# Minibinder design against a Myxococcales universal stress protein

Target, a universal stress protein from Myxococcales (possibly a single domain): MSDAAHPEIFQRILVPVDFVDAGDDELEPGAQAVVVNDHRIVFTGPTLRAITMATALGRVTGATVRLVHSTPPLQTSTVYSGPVSLPSALIQEIHDRAKATSTEALQKIGPEFAEGVTLEFAVRPGQPLAVVLEEAERFRPDLIVMAASGRSRVARFFVGSTADRVIRQASCPVMVVPADGR

Starting binder: MSKEIEEEVEKIFKEEGIKFWILPGKGDNKEEAIKLLEEFIKAYKKMTKEERELFKKSDLNPPKKEE

Predicted structure:
């Protein structure tokens, strides 16, 4: 296949996505919520902005845009303070449920952004930085789009130094979108 | 390397007021950074007016929803 008329970049865009189970809390400006199995899942403003900018770019380039979300890691360390570890079957059930809930949340928010782009979802257990870098190895993006850390008190990908660490370690370009004006 | 391309990219960014960063990957040089910006400019020119505004705002707080 000849692709000499196609851009060599902005064809595979990876977007780290944060969302949280917010219960009955009021939404902050710019946030959106979906309901999954009695959980109210909130996509923060910075997350939605990153998705919007990535899909705007991908719409004109013909990109595949992959959203990646990190769920809490499956640890052998117990949620108990005592000497008893959780059975592996229970640990797996907790993981499966978190993955299913997160995947459904992405599927509910995704159609709003899917016009004109190929939109994909990845939900992986692990620490945010590791999840992003490992998914980059799988997907081989030519661009990562993420908002700079700003006012979000609950963002896992955009908290403190996470964006700086992605920038420093990523093998592909990173578009850093200011989460606030200054 | 084309100095002409570098100058054209800088001119367009100034004229459009583009207010974000695209940071090249680990170890990239100046030529790779300019090529990245050139490809962004090509895509940007194909965007709608509303889409282009996403990349130009100096105040990047989310807009408040009207009631």
């Amino acid at each position: 296949m000849s692709d000499a008329a196609h851009p060599e970049i902005f064809q595979r865009i990876l977007v780290p996505v944060d969302f949280v189970d917010a219960g009955d809390d009021e939404l902050e400006p710019g946030a959106q919520a979906v309901v999954v199995n009695d959980h109210r899942i909130v996509f923060t403003g910075p997350t939605l902005r990153a998705i919007t900018m990535a899909t705007a770019l991908g719409r004109v380039t013909g990109a595949t845009v992959r959203l990646v979300h990190s769920t809490p890691p499956l640890q052998t360390s117990t949620v108990y303070s005592g000497p008893v570890s959780l059975p592996s079957a229970l640990i797996q059930e907790i993981h499966d449920r978190a993955k299913a809930t997160s995947t459904e949340a992405l599927q509910k928010i995704g159609p709003e952004f899917a016009e004109g782009v190929t939109l994909e979802f990845a939900v992986r257990p692990g620490q945010p930085l590791a999840v992003v870098l490992e998914e980059a190895e799988r997907f081989r993006p030519d661009l990562i789009v993420m908002a700079a850390s700003g006012r979000s008190r609950v963002a896992r990908f955009f908290v403190g130094s996470t964006a700086d660490r992605v920038i420093r370690q990523a093998s592909c370009p990173v578009m850093v979108v200011p989460a606030d004006g200054r | 390397m084309s100095k002409e391309i570098e100058e054209e990219v800088e001119k367009i960014f100034k004229e459009e007021g583009i207010k974000f960063w695209i940071l090249p990957g680990k170890g990239d040089n100046k030529e790779e950074a300019i090529k990245l910006l050139e490809e962004f400019i090509k895509a940007y020119k194909k965007m709608t007016k509303e889409e282009r505004e996403l990349f130009k705002k100096s105040d990047l707080n989310p807009p408040k929803k009207e009631e």

All structures and outcomes here come from computational prediction, and none has been confirmed by experiment.

## The central loop and neighboring helices

In terms of predicted binding, L23H with P24D and K65Y is a step backward from the starting design, the initial parent. Binder Leu23 lies against target Ile167 and forms a backbone hydrogen bond with target Val174, while Pro24 only grazes the target and Lys65 has no steady partner. The variant cannot be placed reliably, perhaps because polar residues suit this nonpolar patch poorly.

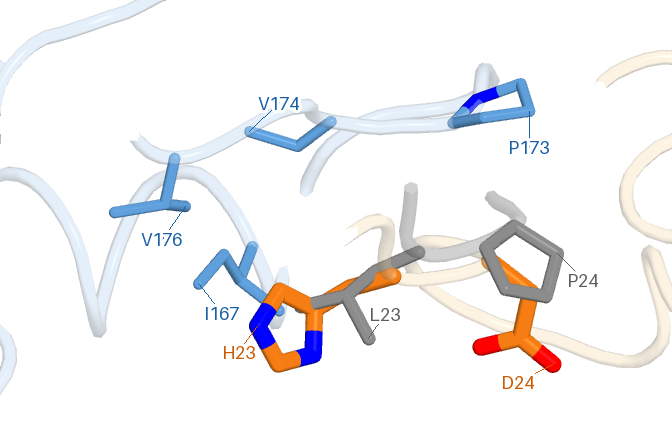
L23H and P24D near target Ile167, Pro173 and Val174, with old side chains gray, new ones orange and target residues blue. Throughout, dashed lines are the polar contacts of just the one model drawn; the description keeps to bonds found in a majority of the models.

The I22V, K26E, K35E variant is predicted to bind much less tightly than the parent, and its placement is uncertain. In the parent, binder Ile22 touches target Met175, and the Lys26 backbone bonds to target Ala170. Valine may cover the methionine less well, though either charge reversal could also matter.

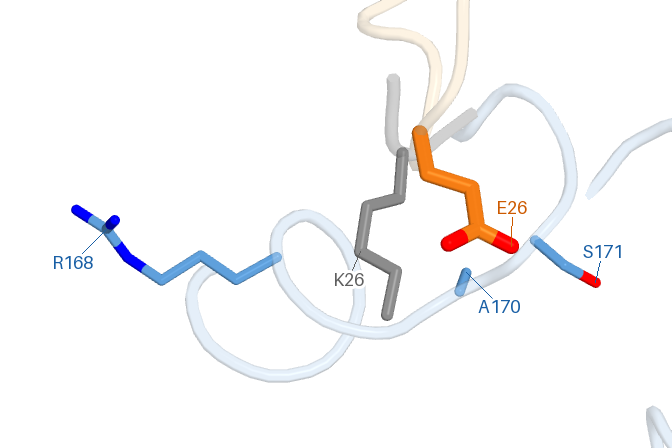
K26E beside target Arg168, Ala170 and Ser171.

With L36G, F40A and L54Y, the binder is expected to hold far more loosely. Leu36 and Phe40, on its second helix, together cover target Ile9, Phe10, Pro173 and Met175, while binder Leu54 meets target Arg49 and Thr52. No dependable binding mode emerges, plausibly because glycine and alanine strip away so much hydrophobic surface.

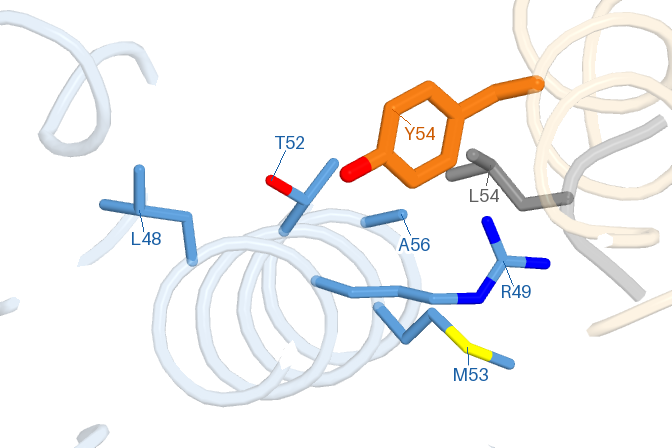
L54Y laid onto the parent's pose, near target Arg49, Thr52 and Met53.

Combining I22F, F55V and L60Q is a step back in modelled binding. Binder Ile22 and Phe55 both rest on target Met175, and Phe55 also reaches target Met53. Enlarging one and shrinking the other may spoil their fit, but the new arrangement is too uncertain to tell.

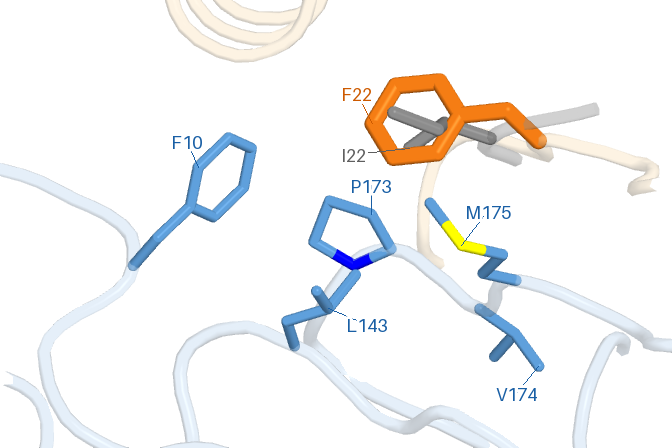
I22F among target Phe10, Leu143 and Met175.

The W21P, I22L variant is predicted to bind more tightly and becomes the parent. Binder Pro21 keeps the backbone hydrogen bond to target Val176 and adds packing against Val176 and Phe157, while Leu22 still meets target Met175. Proline may steady the loop along the target strand, although its effect cannot be separated from leucine's.

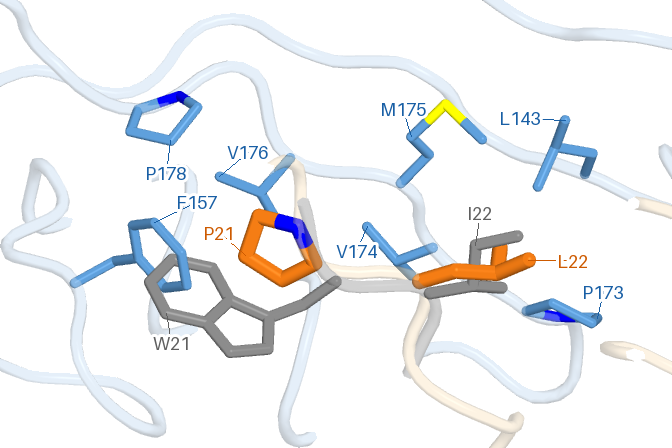
W21P and I22L beside target Phe157, Met175 and Val176.

For L22M, A43D and P62A, the prediction is much looser binding, with no trustworthy docking. Binder Leu22 sits on target Met175, Ala43 lies just off target Leu57, Val60 and Thr61, and Pro62 has no stable contact. A charged aspartate beside that largely hydrophobic surface is one likely cost.

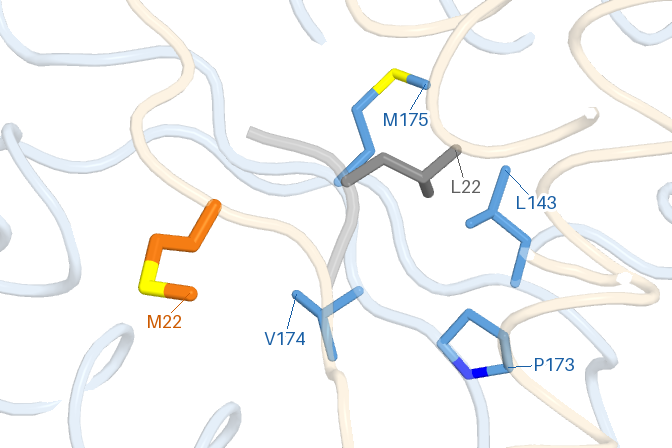
L22M overlaid on the parent's pose, near target Leu143 and Met175.

## The loops along target residues 167–180

In computed binding, F20A with S58P and L60H is an improvement, and all three are carried forward. The binder shifts on the target. Its Phe20 touched target Arg49, Met53 and Pro178, whereas Ala20 sits against Met175 and Pro178. Binder Pro58 engages target Arg49 and Asp180, where serine had no lasting contact, and position 60 stays free. Removing the ring may make room for this seating.

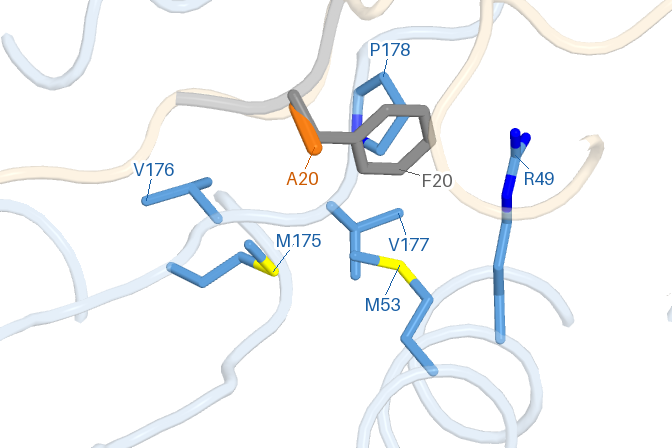
F20A among target Arg49, Met53, Met175 and Pro178.

The L23Y, G25K, E39N variant is expected to bind more tightly and takes over as parent. Binder Tyr23 retains target Ile167 and the Val174 backbone bond, and extends to Val176. Lys25 lies against target Ser171 and Cys172, which glycine only brushed, and Asn39 keeps target Ile9. Binder Pro58 also gains target Pro178. The added packing seems to outweigh losing the backbone bond between binder Lys26 and target Ala170.

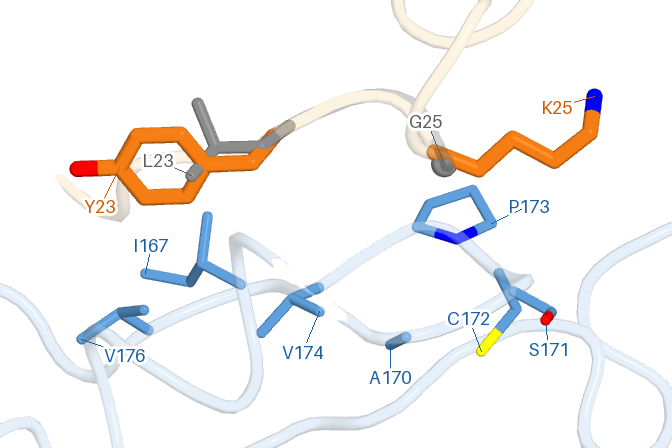
L23Y and G25K along target Ile167, Ser171, Cys172 and Val176.

With I5L, M47L and E66S, predicted binding is about the same, so the parent stays. Binder Leu47 touches target Ala56 and Val60 as well as the Leu57 that methionine reached, with no evident benefit. Binder positions 5 and 66 make no steady contact before or after.

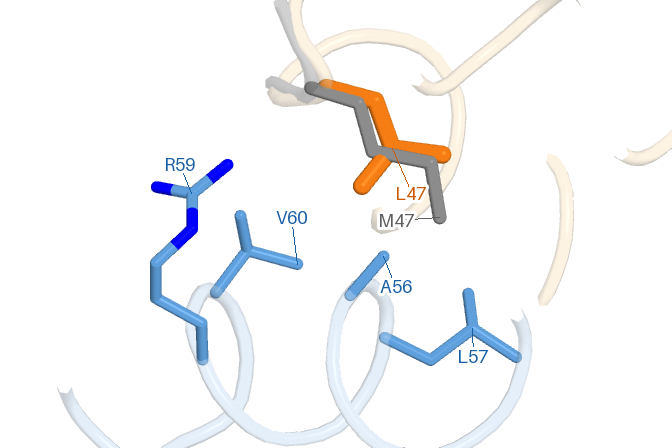
M47L beside target Ala56, Leu57 and Val60.

## The hydrophobic face and its borders

Pairing K25Y with F40D is a large step backward in predicted binding and leaves the binder's position unresolved. Tyrosine replaces the lysine lying on target Ser171 and Cys172. Aspartate replaces the ring covering target Phe10 and Met175, where burying a charge would probably be costly.

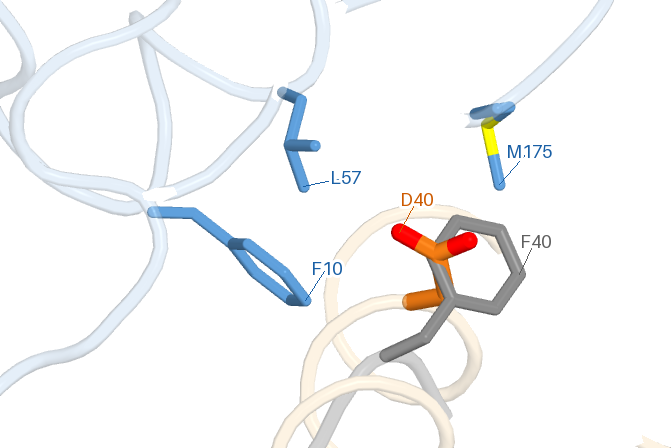
F40D superimposed on the parent's pose, near target Phe10, Leu57 and Met175.

The P21R, L36M, F40P variant is modelled as binding far less tightly. Binder Arg21 keeps the backbone bond to target Val176 but loses proline's packing there. Met36 and Pro40 preserve their predecessors' partners, yet the binder shifts, gaining contacts around target Ala56 and Thr61 while its Ala20 leaves target Pro178 and its Asn39 leaves target Ile9. Proline may distort the second helix.

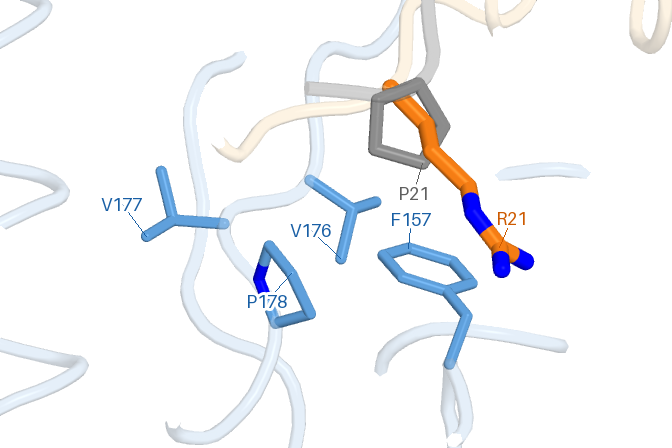
P21R near target Phe157, Val176 and Pro178.

With L22A, Y23R and L54V, the binder is expected to hold much more loosely and finds no reliable seat. The parent's side chains here cover target Met175, Ile167, Val176, Thr52 and Met53. Shortening both leucines and adding a charge likely weakens hydrophobic packing on both the strand and the helix.

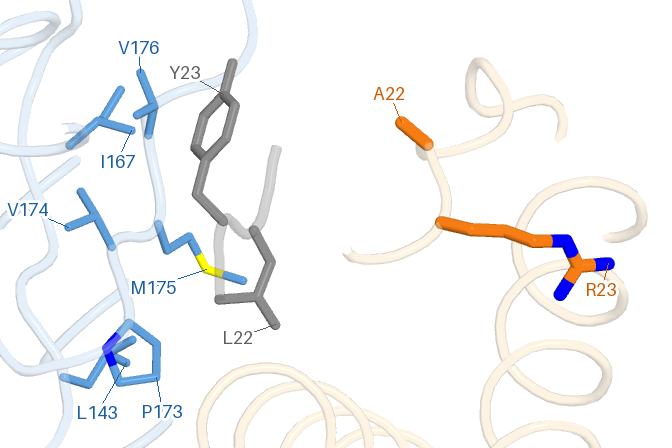
Y23R and L22A laid onto the parent's pose, near target Ile167, Met175 and Val176.

In computed binding, P24R with K25M and E51K falls far behind the parent. Binder Glu51 forms a salt bridge with target Arg59, so lysine would be expected to turn attraction into repulsion. The loop mutations, beside target Ser171, Cys172 and Pro173, may contribute too, but the modelled complex is too doubtful to say.

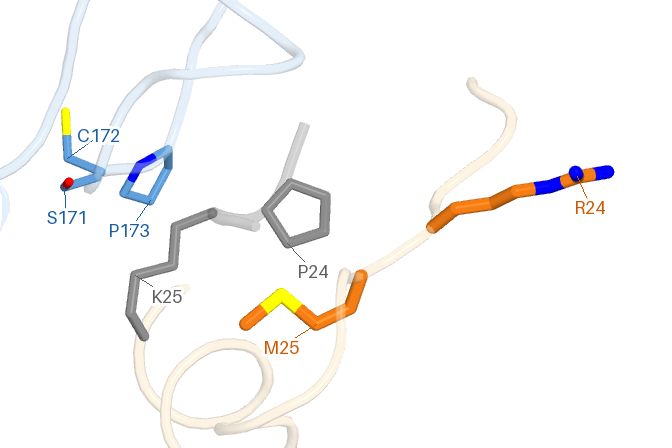
K25M and P24R overlaid on the parent's pose, by target Ser171, Cys172 and Pro173.

## Around target Arg49 and its helix

The Y23F, K56E, P58A variant is predicted to bind much less tightly, without a credible placement. Binder Tyr23 loses only its hydroxyl, and Lys56 hydrogen-bonds to target Arg49 through the backbone, which glutamate could also do. Losing the Pro58 ring, which touches target Arg49, Pro178, Ala179 and Asp180, is a plausible cause.

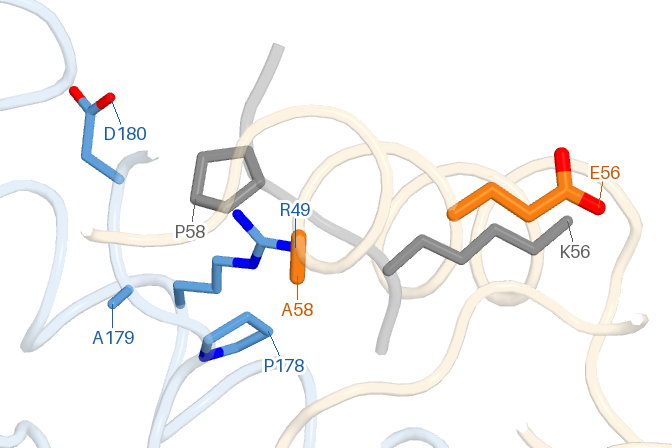
P58A and K56E superimposed on the parent's pose, near target Arg49, Pro178 and Asp180.

For K26Y, L36I and A43M, the prediction is far looser binding. Binder Met43 packs against target Pro7, Leu57, Val60 and Thr61, but Ile36 loses target Phe10 and Tyr26 finds no partner. Contacts from binder Ala20 to target Pro178, Leu54 to target Met53 and Lys56 to target Arg49 also disappear. The bulkier methionine may pry these apart.

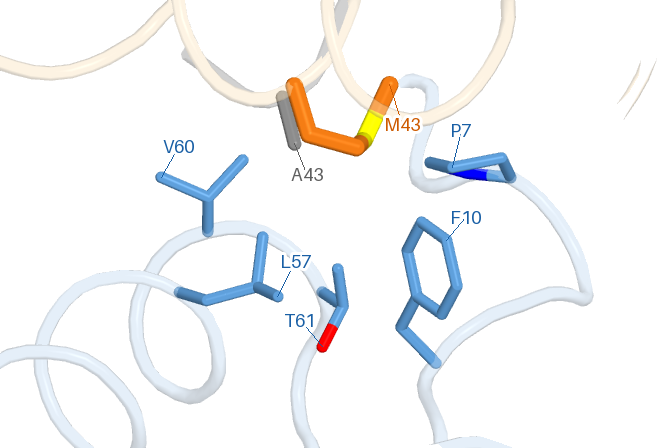
A43M among target Pro7, Leu57, Val60 and Thr61.

Together, Y23V, M47V and L54W are a large setback in modelled binding. Binder Val23 no longer reaches target Val176, and Val47 trades target Leu57 for Ala56 and Val60. Trp54 rests against target Arg49 but lacks leucine's backbone bond to it. Binder Lys56 loses its Arg49 bond too, and Ala20 and Pro58 leave target Pro178, suggesting that tryptophan crowds this corner.

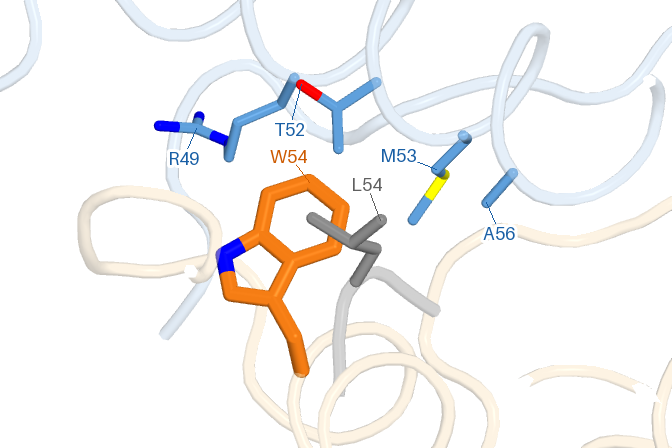
L54W beside target Arg49, Thr52 and Met53.

The A20L, A43S, K56H variant is expected to bind less tightly than the parent. Binder Leu20 keeps target Met175 but loses Pro178, His56 only skims target Arg49, and Ser43 stays marginal. Binder Pro58 also leaves target Pro178, Ala179 and Asp180. As with the earlier phenylalanine, a large residue at position 20 may hinder close seating.

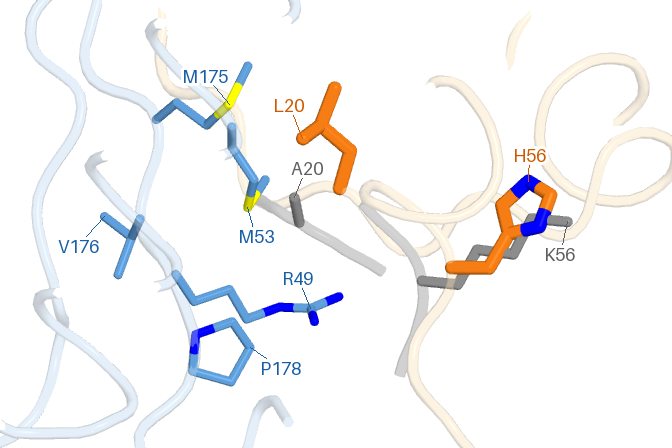
A20L and K56H near target Arg49, Met175 and Pro178.

## The resulting interface

The best design is the L23Y, G25K, E39N variant, which also carries W21P, I22L, F20A, S58P and L60H. Its interface is confidently modelled, and it is predicted to bind far better than the start.

Final binder: MSKEIEEEVEKIFKEEGIKAPLYPKKGDNKEEAIKLLENFIKAYKKMTKEERELFKKPDHNPPKKEE

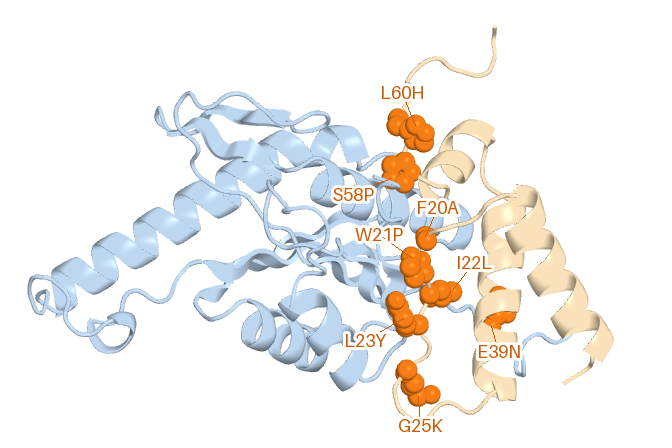
The final complex, with the target pale blue, the binder pale orange and side chains that differ from the start as orange spheres.

Since no mutation is tested alone, the preferences at single positions are inferences. The predictions favor a binder loop that pairs backbone to backbone with target Val174 and Val176. That loop does best with a small residue at 20, proline at 21, leucine at 22 against target Met175, tyrosine at 23 across target Ile167 and Val176, and lysine at 25 along target Ser171 and Cys172.

They also favor hydrophobic binder residues Leu36, Phe40, Leu54 and Phe55 over target Phe10, Pro173, Met175 and Met53. At the edges, binder Glu51 supplies a negative charge for target Arg59, the backbone of binder residues 53, 54 and 56 bonds to target Arg49, and binder Pro58 lies against target residues 178–180.

The changes to avoid are shrinking or charging the hydrophobic side chains, putting proline in the second helix, reversing the charge at 51, and adding bulk at binder positions 20, 43 or 54. Extra local contacts bring no predicted gain when those around target Arg49 and Pro178 are lost.